The binder covered a largely acidic surface of a SUKH-3 domain containing protein, spanning a helix and the loops nearby. It was an antibody Fv, with residues numbered sequentially along each chain. Nothing here was measured: the structures were predicted, and every binding outcome was inferred from them.

Target: MTSPEEDFDRALRRAGWHPGRKVDISAYRTWYAAEGYEQHAAGETFLEEYGGLRFDESGPGVSVARQPFFIDPSRTGGEDELVAAWAENLGKNIVPLGDLEREMITFGMDEDGLIYLFAGFAKVKGANREGLKSLVLGIDGETLDG

Starting design: VH: QVQLQQSDAELVKPGASVKISCKASGYTSRGYSIHWVKQKPEQGLEWIGYIGMNRGNTKYNEKFKGKATLTADKSSSTAYMQLNSLTSEDSAVYFCKMARHEYWGQGTTLTVSS VL: DIVMTQSQKFMSTSLGNRVSVTCKASQNVENLLAWFQQKPGQSPKTLIYSARYRASGVPDRFTGSGSGTDFTLTINNVQSEDLAEYFCQQMYGETYTFGGGTKLEIK

Predicted complex (target, then binder):
């Protein structure tokens, strides 16, 4: 049995990540501007490292099921009303990062780097790399009052 | 049960305007958008645009800017599409749908006839 | 705009057969592609989203495949109720464009 960190590293590398990964985010910035999102440094830093990574795994996770997801904001076209509603409710500036494809659940990041899943509720998955780890390994988060 | 109920068919003269409604029921999400789609007889489907039901923000297919105006009434969960300066090219069935969801309205037939 | 091409406007088959409806995008749309079924006189019904996931209540004889620019809807064991027109739509670009449709006839 491997540790969660070993499992996460393995999944990251399988998706195409490597230490020092940095991708061009100009297309993401253009898309955010067109969709009316106020971009922030936490989101840009996250996308520079993880943008374009696809995780195709499913099945039992650490505490919740894992689902396929893709880190690409453009997957969330038409979801700006949902994201904005949660941003207002939470008092945060939130940009979408992608979705859990099977359930069409949008996930996003606030200006402090916290990652959330949005549906009829919001779940906090953690900040930056820890939030991504929670998505990848199927680690449940705190449910926020909707 | 989520349902999108559209207004009845319209028969109008060229140059007039029409307002088509789409009422959502059984859906309780914090925020959602209604998309509009045009289908002419024997032809394909065209996406017109969407409106966010809470904030009223819109996005339009460039081809429909000036032709279509999307509005929403949050209190009644009803989206509206107004079509202006009607011509025979506007005769079509118009559908509403929820974004990223499996729900379509029943369609509203618009006939523009002199 | 991204042009979605369904090269076959009409297809004909028999009950129990397998058919494939194709859709080609003029540029990469990732897997942000949906398939719709429209029966005569009805509104469209979502069959497949994100290129490969069946919508709720859709029989498993409908499968979607492909990514990027080339996509296929496969209908196995065709049933009489599958008489319909099938459309693809991409939701990657600025304008969410549809394919021209493929009418499936059952002999």

At the start, the heavy chain lay along the target from Gly78 to Asn89, with CDR-H2 facing Asp80 and Glu81. The light chain covered an adjacent patch that included target Phe70, Arg75, Glu101, Arg102 and Met104.

## Mutant 1: light-chain Y49V

The light-chain framework substitution Y49V improved predicted binding over the starting design. The tyrosine had rested against target Arg102 and Met104 and hydrogen-bonded to the Arg102 backbone. Valine kept only the Met104 contact, but light-chain Ser50 now packed against target Glu101, and light-chain Tyr53 against target Pro68. The smaller side chain may have let CDR-L2 settle closer. This mutant became the best design so far.

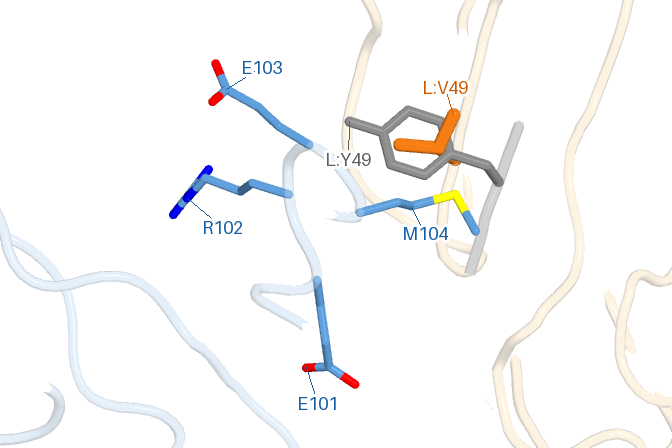
Light-chain Y49V, with the old side chain in gray, the new one in orange and target residues Glu101 to Met104 in blue. Only one of the repeated predictions is pictured each time, with dashes for its possible hydrogen bonds; the text goes by what most predictions agree on, which may be fewer bonds.

## Mutant 2: heavy-chain R30I

Heavy-chain R30I, in CDR-H1, left predicted binding essentially unchanged and was not kept. Like the arginine, isoleucine lay against target Ala85, Trp86 and Asn89, although it did not reach Gly146. Nonpolar contact therefore seemed to matter more here than positive charge.

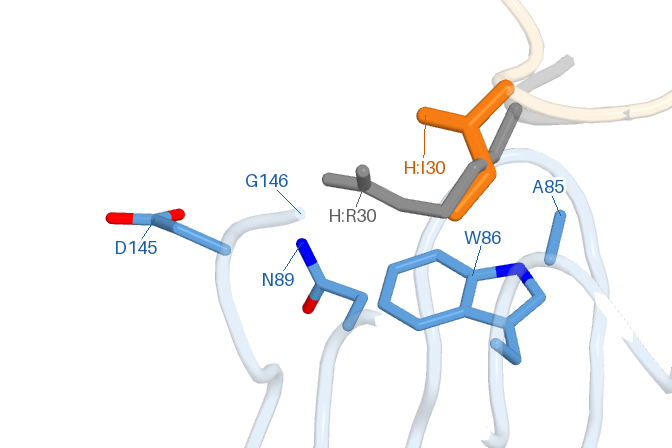
Heavy-chain R30I with target Ala85, Trp86, Asn89 and Gly146.

## Mutant 3: heavy-chain G52K and R100G

Together, heavy-chain G52K and R100G were expected to reduce affinity sharply. Gly52 in CDR-H2 had only grazed target Glu81. Arg100 in CDR-H3 had formed a salt bridge with target Asp99, contacted Glu79 and Met104, and hydrogen-bonded to the Met104 backbone. The mutant could not be placed reliably on the target, so its contacts were unknown, and neither substitution could be blamed alone.

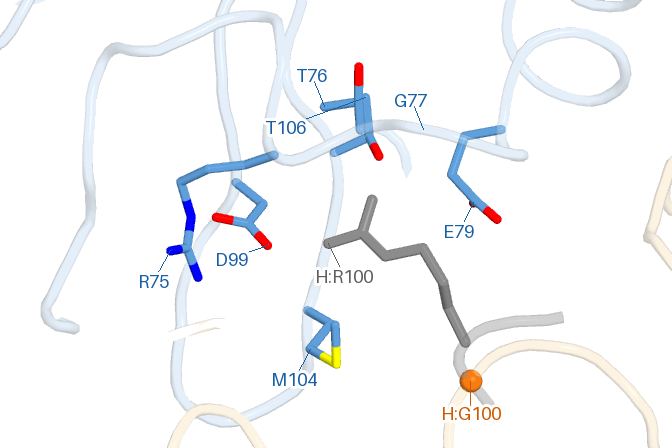
Heavy-chain R100G, overlaid on the earlier design's pose, with target Glu79, Asp99 and Met104.

## Mutant 4: heavy-chain A99S

With heavy-chain A99S in CDR-H3, the modelled interaction was about as strong as before. Alanine had brushed target Gly78 and Glu79, and serine added a hydrogen bond to Glu79. That bond may only have repaid the cost of taking the polar groups out of water. Alanine stayed.

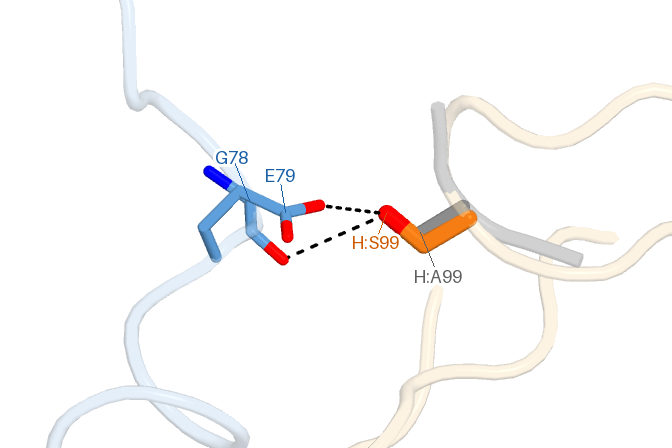
Heavy-chain A99S with target Gly78 and Glu79.

## Mutant 5: light-chain N31D

The modelled interface deteriorated greatly with light-chain N31D in CDR-L1. Asparagine had hydrogen-bonded to target Arg75 and Glu101. Aspartate made salt bridges with target Arg54 and Arg75, but brought its negative charge close to Glu101. Among other shifts, light-chain Glu30 lost its salt bridge with target Arg54, and heavy-chain Tyr50 its hydrogen bond to target Asp80. A neutral amide probably suited this patch of mixed charges better.

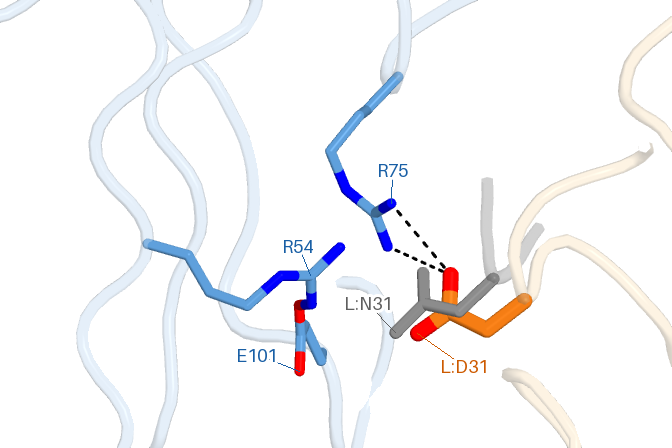
Light-chain N31D with target Arg54, Arg75 and Glu101.

## Mutant 6: heavy-chain R100Q and light-chain M91Y

Combining heavy-chain R100Q with light-chain M91Y was expected to hurt binding. Glutamine still touched target Met104 but gave up the arginine's other contacts, including the salt bridge with Asp99. In CDR-L3, tyrosine also reached target Met104, where methionine had made no lasting contact. Losing a positive charge among acids was a plausible cause, although the substitutions were not tested separately.

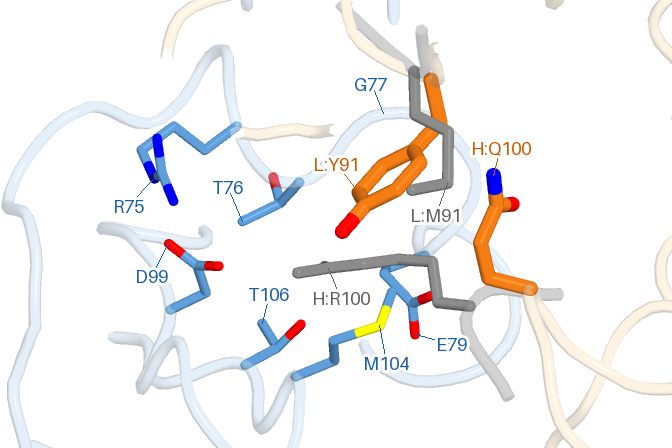
Heavy-chain R100Q and light-chain M91Y with target Glu79, Asp99 and Met104.

## Mutant 7: light-chain Y53F

Light-chain Y53F, in CDR-L2, made little difference to predicted binding and was not carried forward. Both rings sat against target Pro68, Glu101 and Arg102, suggesting that the hydroxyl was dispensable. The salt bridge between light-chain Glu30 and target Arg54 disappeared at no evident cost.

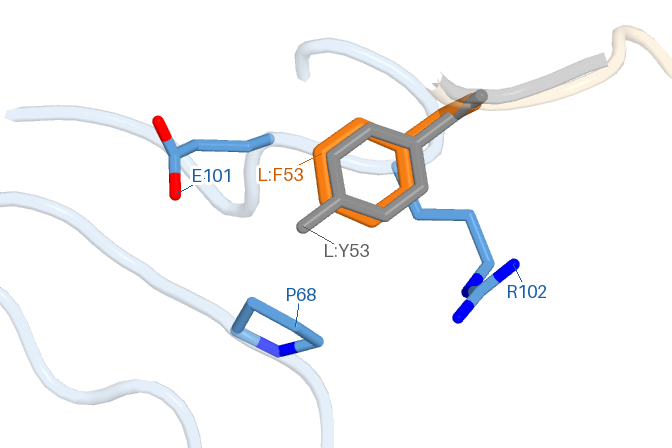
Light-chain Y53F with target Pro68, Glu101 and Arg102.

## Mutant 8: light-chain S50M

The modelled interaction got weaker with light-chain S50M in CDR-L2. Serine had hydrogen-bonded to the backbone of target Glu101, whereas methionine touched Glu101 and Met104 without that bond. Light-chain Arg52 also lost its salt bridge with target Asp56, and light-chain Tyr53 left target Pro68. The longer side chain may have displaced the loop.

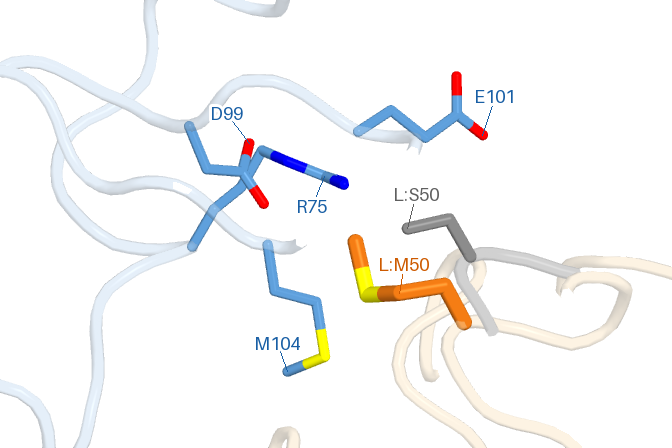
Light-chain S50M with target Glu101 and Met104.

## Mutant 9: heavy-chain S33T

Heavy-chain S33T, in CDR-H1, greatly reduced predicted binding. Serine and threonine both just skimmed target Gly78 and Glu81. Light-chain Glu30 lost its salt bridge with target Arg54, but that had been harmless in mutant 7. The contacts did not explain so large an effect from an added methyl group.

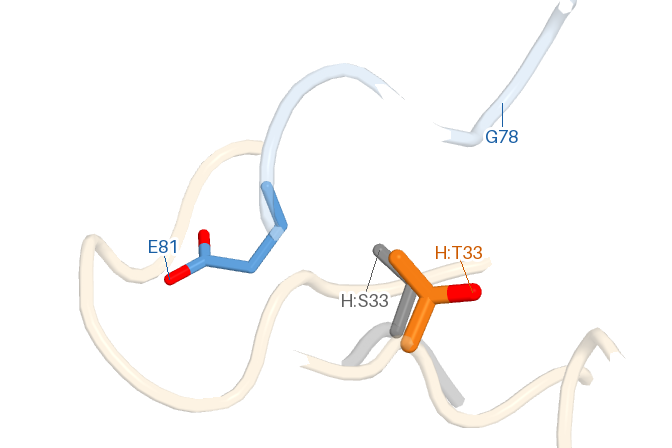
Heavy-chain S33T with target Gly78 and Glu81.

## Mutant 10: heavy-chain Y32R

Heavy-chain Y32R, also in CDR-H1, was expected to hurt binding badly. Tyrosine had made only marginal contact with target Glu81, and arginine did little more. Around it, heavy-chain Gly31 gained a backbone hydrogen bond with target Leu82, but heavy-chain Arg30 left target Ala85 and Asn89, and heavy-chain Tyr50 lost its bond to target Asp80. The ring may have helped hold the loops in shape.

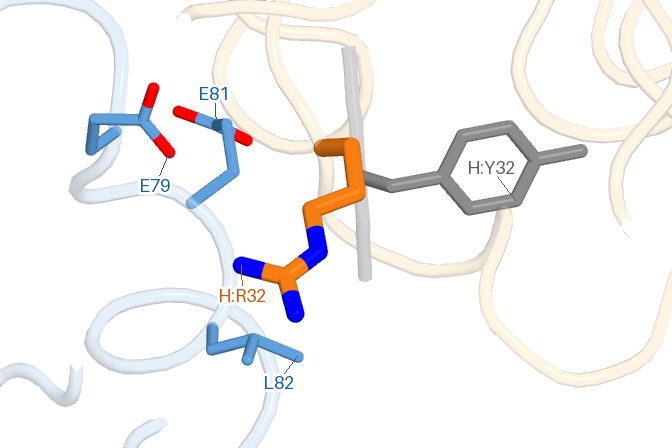
Heavy-chain Y32R with target Glu79, Glu81 and Leu82.

## Mutant 11: light-chain L32Y

Predicted binding was reduced by light-chain L32Y in CDR-L1. Leucine had leaned on target Arg75. Tyrosine kept that contact, added Phe70 and Ser74, and hydrogen-bonded to Asp72 and Ser74. These gains did not account for the outcome, a reminder that a busier interface need not be a better one.

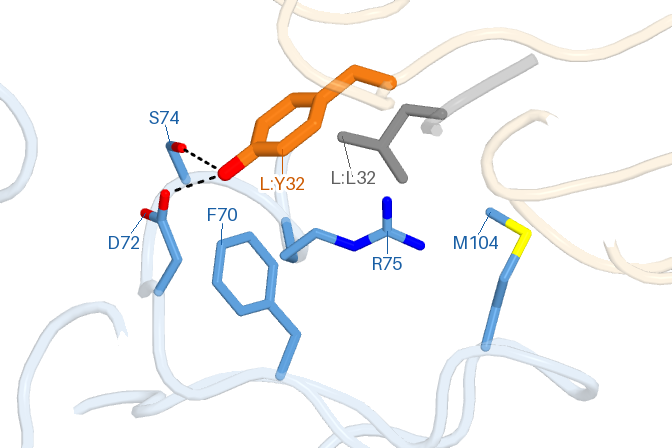
Light-chain L32Y with target Phe70, Asp72, Ser74 and Arg75.

## Mutant 12: heavy-chain Y50E

Heavy-chain Y50E, in CDR-H2, was expected to reduce affinity. Tyrosine had covered target Gly78 and hydrogen-bonded to Asp80, while glutamate scarcely reached Gly78. A carboxylate offers neither a flat ring nor a hydrogen-bond donor, which likely made it a poor partner here.

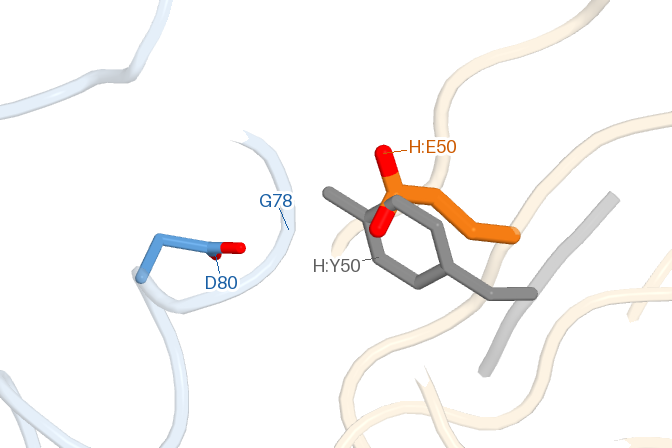
Heavy-chain Y50E with target Gly78 and Asp80.

## Mutant 13: heavy-chain N54F

The modelled interface improved with heavy-chain N54F in CDR-H2. Asparagine had contacted only target Glu81. Phenylalanine preserved the backbone hydrogen bond to that residue and extended over target Ala84, Ala85 and Glu88, where the short alanines probably left a nonpolar shelf for the ring. Heavy-chain Gly31 also gained a backbone bond with target Leu82, while light-chain Arg52 lost its salt bridge with target Asp56. N54F joined light-chain Y49V in the best design so far.

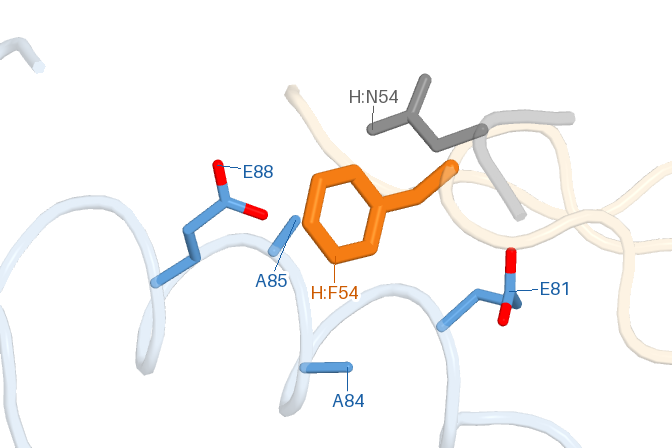
Heavy-chain N54F with target Glu81, Ala84, Ala85 and Glu88.

## Mutant 14: heavy-chain E102A and light-chain L32R

Heavy-chain E102A with light-chain L32R weakened the modelled interaction relative to the best design so far. Neither residue at position 102 in CDR-H3 touched the target consistently. Light-chain Arg32 hydrogen-bonded to target Ser74 but set a positive charge against Arg75, where leucine had been neutral. Repulsion may have contributed, though an indirect effect of E102A could not be excluded.

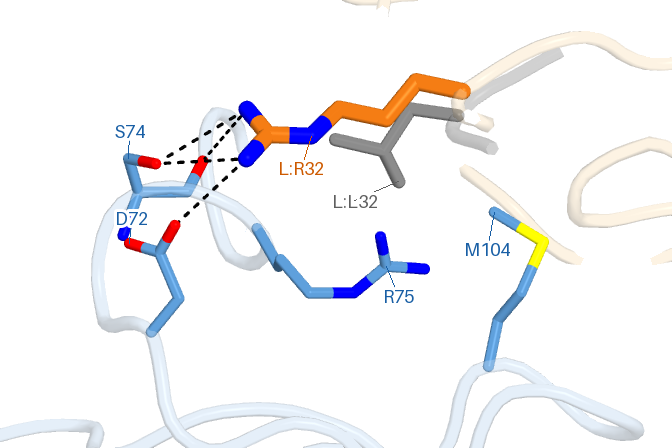
Light-chain L32R with target Asp72, Ser74 and Arg75.

## Mutant 15: heavy-chain S29Y and M53F

Together, heavy-chain S29Y and M53F were expected to enhance affinity. In CDR-H1, tyrosine packed against target Leu82 and Gly120, which serine had hardly reached. In CDR-H2, the Phe53 backbone hydrogen-bonded to target Glu81, which methionine had only brushed. Heavy-chain Asn57 gained a similar bond, and light-chain Arg52 recovered its salt bridge with target Asp56. New packing, a better-seated loop or both could have been responsible. Both substitutions were carried forward.

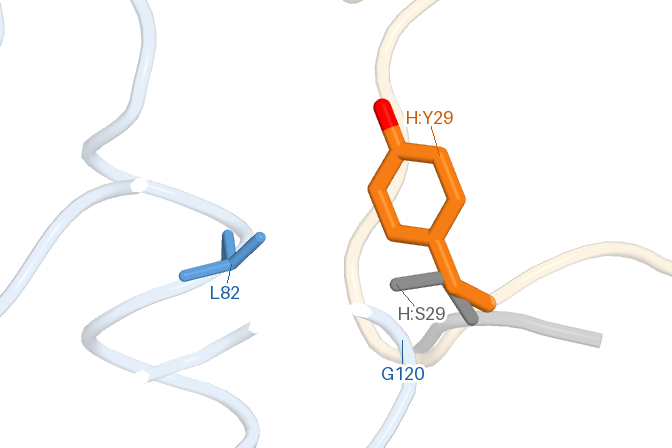
Heavy-chain S29Y with target Leu82 and Gly120.

## Mutant 16: heavy-chain S33D

With heavy-chain S33D, the modelled interaction got much weaker. Unlike the loosely touching serine, aspartate pressed against target Glu79 and Glu81 and hydrogen-bonded to the backbone of Asp80 and Glu81, with its charge near that of Asp80. Despite some gains elsewhere, heavy-chain Gly31 and Phe53 lost their backbone bonds to the target. Repulsion may have played a part, but neutral threonine had also fared badly, suggesting little tolerance for anything larger than serine.

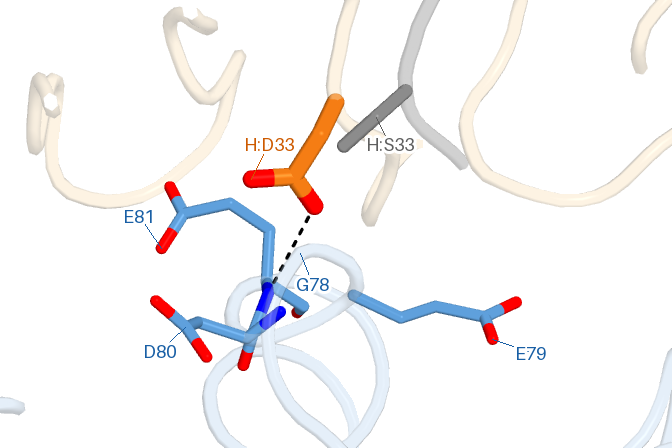
Heavy-chain S33D with target residues Gly78 to Glu81.

## Mutant 17: heavy-chain G56F

Predicted binding was about the same after heavy-chain G56F in CDR-H2. Either residue bonded to target Glu81 through its backbone, and the ring added no contact. Heavy-chain Arg100 gained a hydrogen bond to the target Gly77 backbone, perhaps offsetting contacts that heavy-chain Phe54 and Asn57 lost with target Glu81. Glycine was retained.

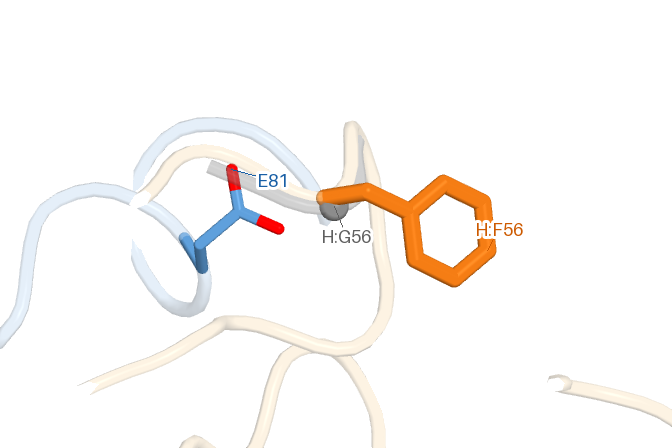
Heavy-chain G56F with target Glu81.

## What the predictions favored

The best design overall was mutant 15, carrying light-chain Y49V and heavy-chain S29Y, M53F and N54F. Its interface was modelled with confidence, and its predicted binding was much improved over the start.

Final design: VH: QVQLQQSDAELVKPGASVKISCKASGYTYRGYSIHWVKQKPEQGLEWIGYIGFFRGNTKYNEKFKGKATLTADKSSSTAYMQLNSLTSEDSAVYFCKMARHEYWGQGTTLTVSS VL: DIVMTQSQKFMSTSLGNRVSVTCKASQNVENLLAWFQQKPGQSPKTLIVSARYRASGVPDRFTGSGSGTDFTLTINNVQSEDLAEYFCQQMYGETYTFGGGTKLEIK

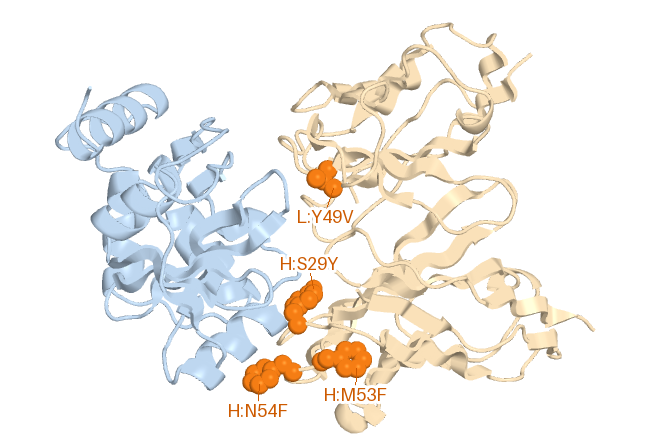
The final complex, with the target in pale blue, the binder in pale orange and the side chains that differ from the start as orange spheres.

On the heavy chain, the predictions favored a polar anchor surrounded by nonpolar packing. The backbone of positions 53 to 57 held target Glu81, and heavy-chain Tyr50 and Asn57 hydrogen-bonded to target Asp80. An aromatic ring at heavy-chain position 54 suited the target helix, rings at 29 and 53 were favored as a pair, and position 30 accepted arginine or isoleucine. Heavy-chain Arg100, finally paired with target Glu79, appeared worth keeping, although it was never replaced alone.

On the light chain, the predictions favored valine at 49 against target Met104, a small hydrogen-bonding residue at 50 and an aromatic ring at 53. Beside target Arg75, they preferred a neutral amide at light-chain position 31 and leucine at 32.

They disfavored acids at heavy-chain positions 33 and 50 and light-chain position 31, all near target carboxylates, as well as extra bulk at light-chain positions 32 and 50. They also favored leaving heavy-chain Tyr32 and Ser33 alone, even though both hardly touched the target.